Q: The target is a transamidase GatB domain protein from Rhodobacterales.

Target sequence: MGLLSTIRADSLAARKSKSPSSSVLTTLRGELDTKTKSLSPARDLTDAEVLAVVQKFIKSIDETIIHLEKNGSAEALATARAERAALEVYLPKQMTEAELEAFVQAKVAEGANMGQIMQALKAEHGGQYDGKLASQIAKRYLAAA

Starting minibinder: DDFALTEEEEKAMEKFFKKVSKMAKKGGGSKKAKKKQEKYERKIRDLPLRRAARGGDFLDEFEDMFN

Co-folded model of the target and the binder:
């Protein structure tokens, strides 16, 4: 069973239980279904393709949370945080902060710049880290070099 | 970065959340005003998710939502 099938099942279960995650899972499934229908020749999305969409959703939610903290209702903020948590379950095993720091440190030692570090993280560990945290860590290590 | 908000998008998000907050205050804290606030806050929140999945300019979608 692939990640797409898991998300489809979870979206249905969330609707039946009236889970607060139901809306975000419905939207995610809808976008995945649309991307699937656009494929030529017809096939299912790979787990990597599905993961890329999940990561885009999480990034968008993180940006929205920033604005909700400034100008949103407490209920809207709590909902956004719950939706983010619901999507995190689809990410592969996450790098610890220590693992992320070690990866970044090694790349800086090789002479990588910010763009090269982020590209390498995406290529080797896509979906296994928080992009904002990774950027903050990379900035810190580049400044120290 | 395709996933980071531009300065224009950030200002638009803040503008629209503030606009919804002002609408809710004009409603005097009634149940109807609070429900309307929650409805619009959800719509504003959902538009960036559609952009993240499909691409597109959500500034236009935000303007259409209030017009």
């Amino acid at each position: 069973m692939g990640l797409l099938s898991t998300i489809r099942a979870d979206s249905l279960a969330a609707r039946k239980s009236k889970s607060p995650s139901s809306s975000v899972l419905t939207t995610l499934r809808g976008e995945l279904d649309t991307k699937t229908k656009s494929l030529s020749p017809a096939r299912d999305l790979t787990d990597a393709e599905v993961l890329a969409v999940v990561q885009k959703f999480i990034k968008s939610i993180d940006e929205t949370i920033i604005h909700l903290e400034k100008n949103g209702s407490a209920e809207a903020l709590a909902t956004a945080r719950a939706e983010r948590a619901a999507l995190e379950v689809y990410l592969p095993k996450q790098m610890t902060e220590a693992e992320l720091e070690a990866f970044v440190q090694a790349k800086v030692a090789e002479g990588a710049n910010m763009g090269q570090i982020m590209q390498a993280l995406k290529a080797e560990h896509g979906g296994q880290y928080d992009g904002k945290l990774a950027s903050q860590i990379a900035k810190r290590y580049l400044a120290a070099a | 970065d395709d996933f980071a908000l531009t300065e224009e998008e950030e200002k638009a998000m803040e503008k629209f959340f503030k606009k919804v907050s002002k609408m809710a205050k004009k409603g005097g804290g009634s149940k109807k005003a609070k429900k309307k606030q929650e409805k619009y806050e959800r719509k504003i929140r959902d538009l960036p998710l559609r952009r993240a999945a499909r691409g597109g300019d959500f500034l236009d979608e935000f303007e259409d939502m209030f017009n």

A: All structures and effects here come from computer prediction, so real binding may differ.

Q: The first variant swaps M to I at position 13 and E to K at 14, in the binder's first helix. What happens?

A: The starting design has no reliable placement on the target, so neither original residue has known partners. The pair gives a predicted loss. Placement stays uncertain, leaving no contacts to explain it.

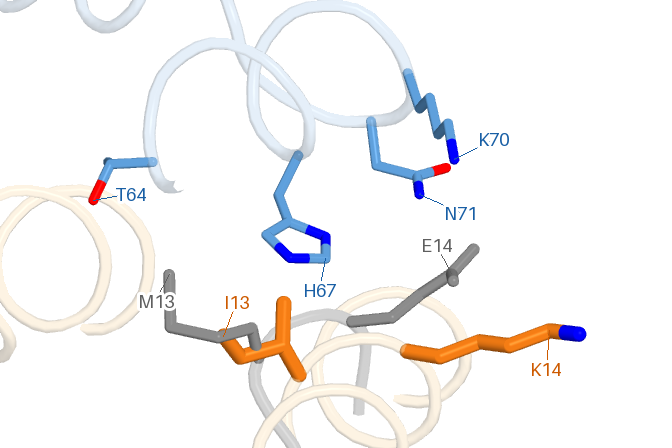
M13I and E14K near target T64, H67, K70 and N71, with old side chains gray, new ones orange and target residues blue. The close-ups each come from a single predicted structure, whose polar contacts are dashed; some don't hold up in repeat predictions, and the text doesn't count them.

Q: What about F to E at 17 in the first helix, with E to P at 41 in the second?

A: Again the old contacts are unknown. Computed binding goes down, and the binder still finds no clear position. Proline may disrupt the second helix.

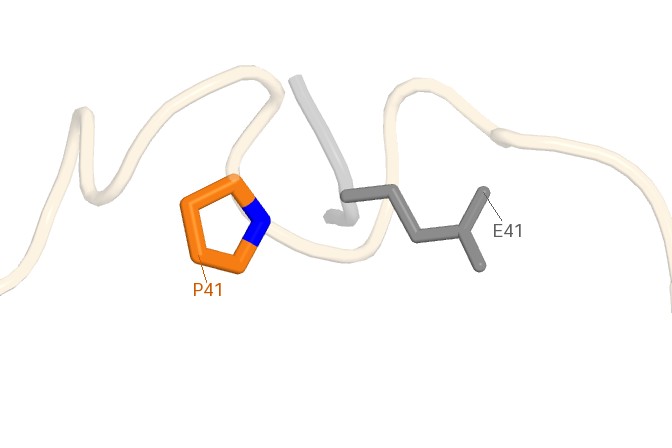
E41P, with the old binder overlaid on the new pose and no target residue close enough to draw.

Q: And E to V at 10 with F to I at 17?

A: Neither first-helix residue has established partners. The prediction is essentially unchanged, so the starting design remains the template. V10 does rest against target H67, and I17 against H67, L68 and N71, suggesting a patch that accepts nonpolar groups.

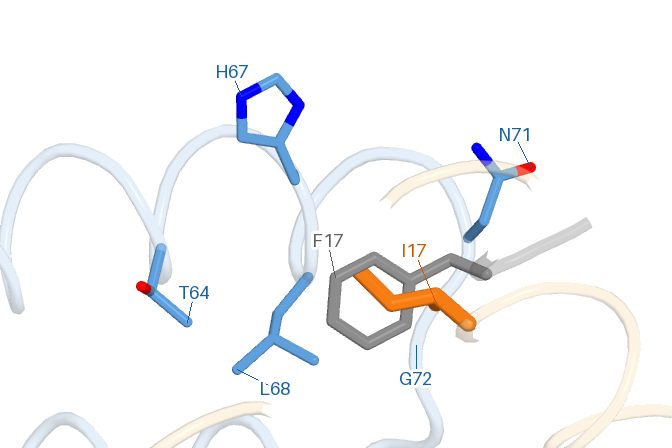
F17I beside target T64, H67, L68, N71 and G72.

Q: How about M to Y at 13 and Q to F at 37, one in each of the first two helices?

A: Their original contacts are also undefined. Adding these aromatic rings is computed to be unfavorable, with no dependable pose to show why.

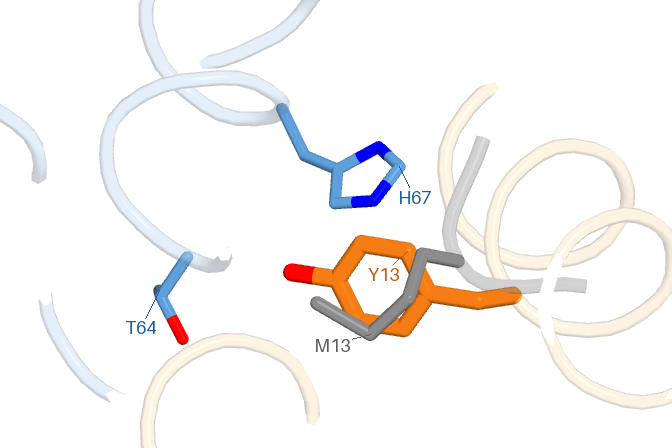
M13Y near target T64 and H67.

Q: Next come E to L at 38 and P to M at 48, both in the second helix.

A: Neither starts with known partners. The result is a large predicted gain, and this becomes the template. The binder now has a defined position, with L38 against target E75 and A76 and the M48 backbone hydrogen bonded to target S60. Removing a negative charge near E75 may help, as may freeing the helix of a proline, but the effects cannot be separated.

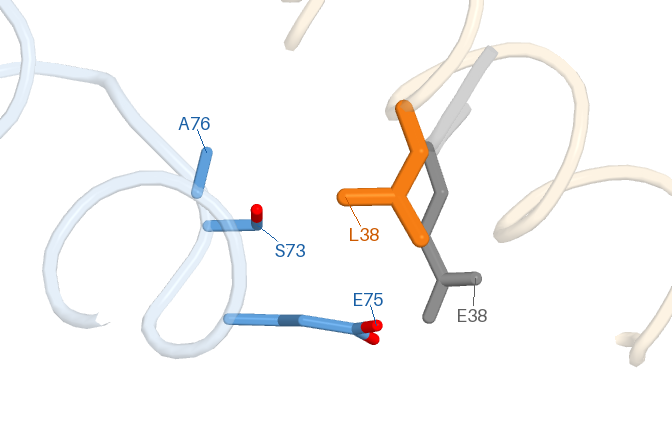
E38L beside target S73, E75 and A76.

Q: What follows from A to G at 4, in the opening loop, and E to Y at 41?

A: A4 grazes target E63, while E41 lies against target L68, S73 and A76 and hydrogen bonds to S73's side chain and backbone. Computed binding falls. G4 has no lasting contact, and Y41 reaches further, hydrogen bonding to target E83, but gives up S73. Those lost bonds may matter more than the added surface.

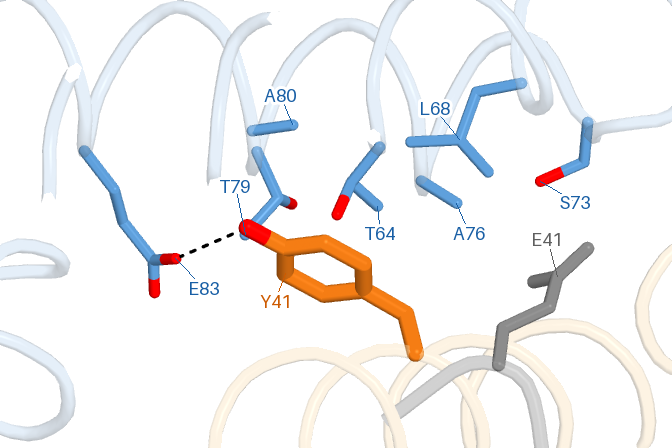
E41Y among target T64, L68, S73, A76, T79, A80 and E83.

Q: And F to D at 3 in that loop, with F to I at 62 in the third helix?

A: F3 leans on target K56 and K59, and F62 has no regular partner. This is computed to be favorable, and both swaps join the template. D3 touches only K56, and I62 stays off the interface. A negative charge may suit the nearby lysines, though no salt bridge appears and position 62 could contribute.

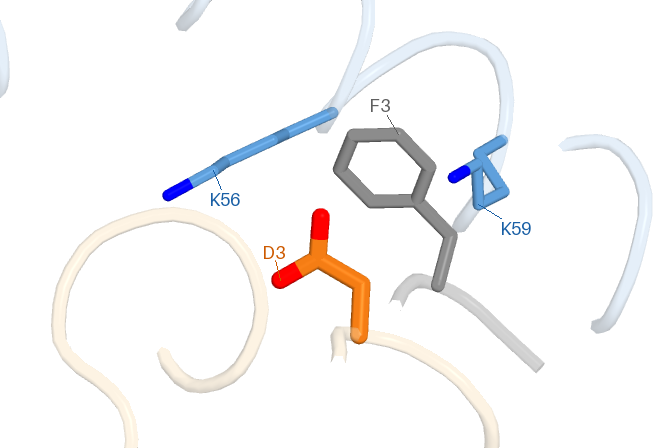
F3D beside target K56 and K59.

Q: What about K to A at 18 in the first helix and L to P at 38?

A: K18 brushes target N71, and L38 sits against target E75 and A76. The predicted loss is large. A18 still brushes N71, but P38 loses A76, and binder S21 slips off N71. Proline probably distorts the second helix.

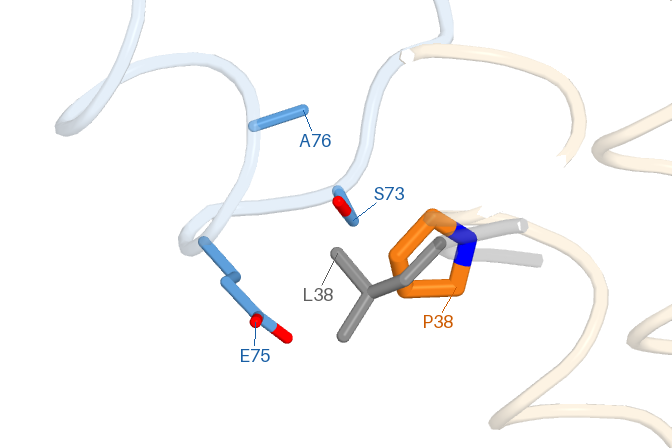
L38P near target S73, E75 and A76.

Q: How do A to Q at 4 and E to I at 10 fare?

A: A4 skims target E63, and E10 hydrogen bonds to target H67. Computed binding goes down. Q4 lightly touches target K59, while I10 only grazes E63 and H67. Isoleucine cannot make the side-chain hydrogen bond, a plausible cost even though binder D3 gains a salt bridge with K59.

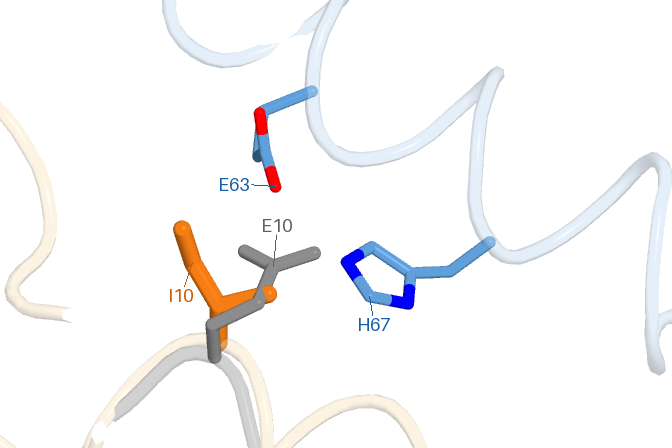
E10I beside target E63 and H67.

Q: Now L to Y at 38 and L to N at 49, both in the second helix?

A: L38 contacts target E75 and A76, and L49 nestles against target T27 and F57. The pair is computed to be strongly unfavorable. Y38 keeps both partners, but N49 retains only F57, and binder R45 loses its hydrogen bond to target S23. A polar amide probably suits this largely nonpolar spot poorly, although the bulky tyrosine may share the blame.

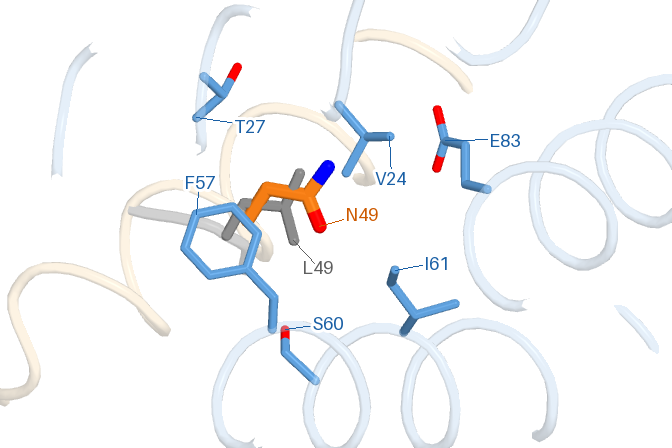
L49N among target V24, T27, F57, S60, I61 and E83.

Q: What about L to R at 5 in the opening loop and E to K at 41?

A: L5 just reaches target E63, and E41 holds its two hydrogen bonds to target S73. Computed binding drops sharply, and the binder can no longer be placed reliably. Lysine cannot accept hydrogen bonds as glutamate does, which may be the cause, though R5 is not tested alone.

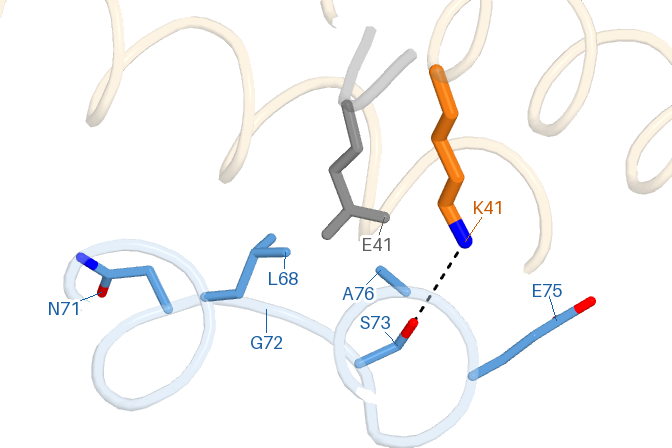
E41K near target L68, N71, G72, S73, E75 and A76.

Q: And F to Y at 17, with A to V at 52 in the second helix?

A: F17 rests on target H67 and L68, and A52 on target K56. These bring a predicted loss. Y17 keeps the same partners, V52 adds target F57 and S60, and binder E10 ends up near the like-charged target E63. Crowding or repulsion is possible, but the contacts give no clear answer.

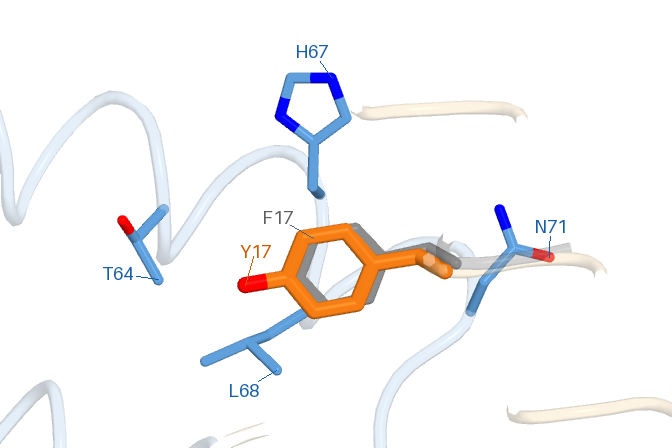
F17Y beside target T64, H67, L68 and N71.

Q: What comes of D to S at 1, the binder's tip, and S to Q at 21 in the first helix?

A: D1 has no consistent partner, and S21 touches target N71. There is a predicted gain, so both swaps are carried forward. S1 grazes target K59, and Q21 stays against N71. The contacts explain little, though glutamine generally favors a helix more than serine does.

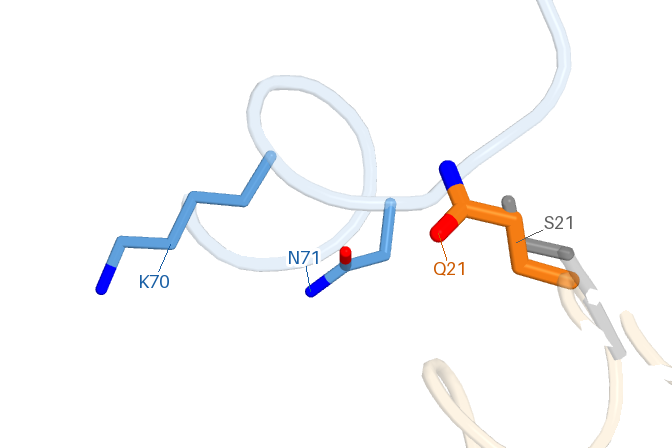
S21Q beside target K70 and N71.

Q: Then Q to T at 21 and A to H at 53, in the second helix?

A: Q21 lies against target N71, while A53 touches target E31 and hydrogen bonds through its backbone to target K35. The combination is computed to be unfavorable. T21 hydrogen bonds to N71's backbone and H53 to E31, but the K35 bond disappears. Binder R54 also loses its salt bridge with E31, and binder L49 leaves target I61, suggesting that the larger histidine displaces its neighbors.

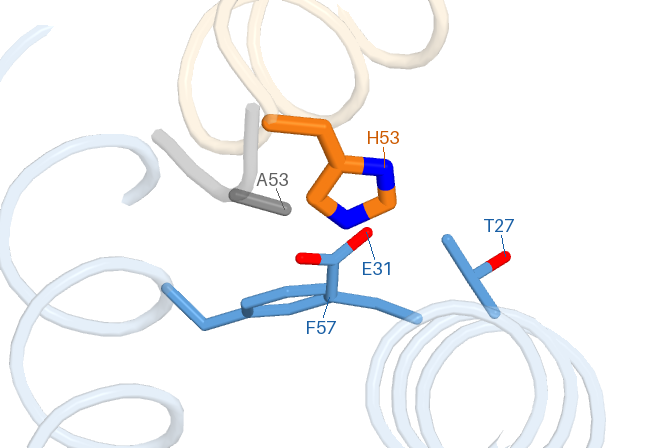
A53H beside target T27, E31 and F57.

Q: How about E to S at 14 and A to V at 24, both in the first helix?

A: E14 skims target H67, and A24 has no lasting contact. Computed binding holds level, and the template stays. S14 still skims H67 and V24 gains no partner, consistent with both lying outside the core of the interface.

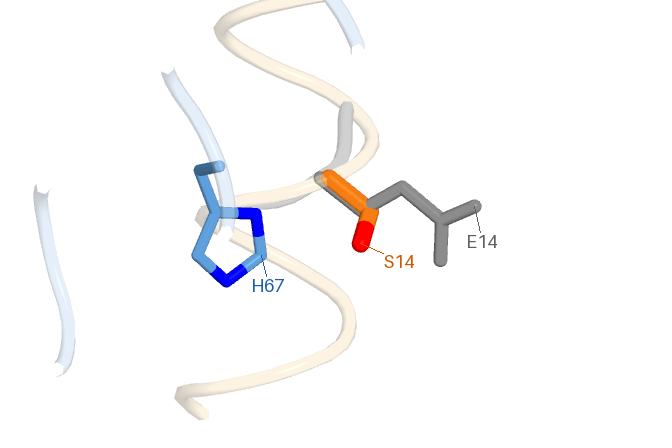
E14S near target H67.

Q: And A to S at 4, with R to K at 42 in the second helix?

A: A4 grazes target E63, and R42 has no regular partner. The prediction hardly moves, and neither swap is kept. S4 hydrogen bonds to target K59, K42 brushes target S23, and binder K34 forms a salt bridge with target E75. Losses may offset these, since binder E41 leaves target L68 and binder R45 loses its bond to S23.

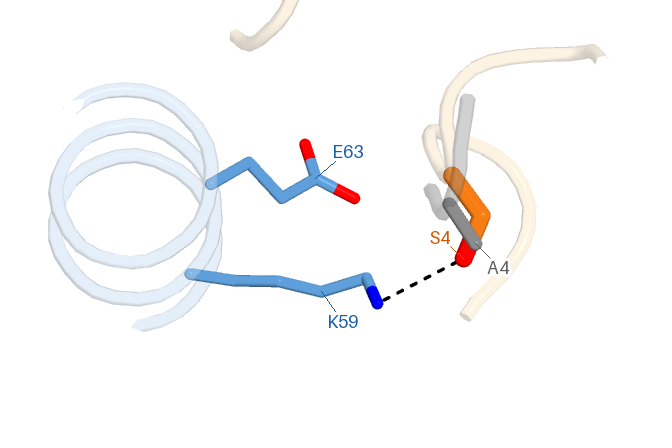
A4S near target K59 and E63.

Q: Which design is best overall?

A: The template carrying D1S, F3D, S21Q, E38L, P48M and F62I, with a confidently modelled interface and a large predicted gain over the start.

Final sequence: SDDALTEEEEKAMEKFFKKVQKMAKKGGGSKKAKKKQLKYERKIRDLMLRRAARGGDFLDEIEDMFN

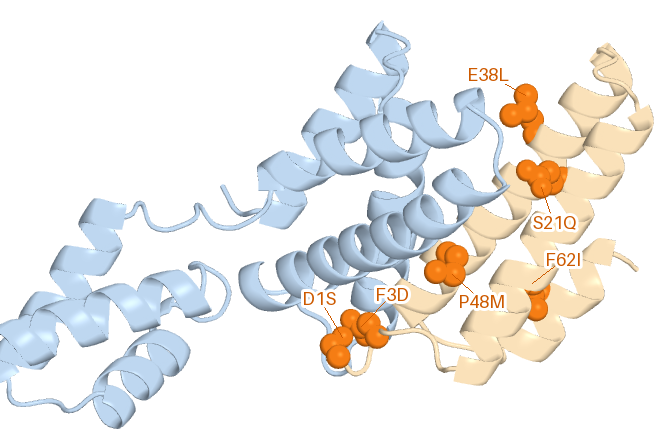
The final complex, with the target pale blue, the binder pale orange and side chains changed from the start as orange spheres.

Q: What does this target want from a binder?

A: The predictions favor a second helix that carries most of the interface. That means leucine at 38 against target E75, glutamate at 41 bonded to target S73, and methionine rather than proline at 48, its backbone bonded to target S60. They also favor nonpolar L49 against target T27, F57 and I61, and small alanines at 52 and 53 beside target K56, E31 and K35. Binder R45 and R54 supply positive charges for target E83 and E31, respectively.

Along the first helix, the favored design pairs E10's hydrogen bond and nonpolar M13 and F17 with the target's H67 and L68 patch, and sets Q21 against target N71. In the loop, acidic D3 meets target K56.

The predictions argue against prolines in the second helix, replacing E41, a polar residue at 49 and extra bulk at 52 or 53, even when new contacts appear. Since every variant pairs two swaps, each single-position preference remains an inference.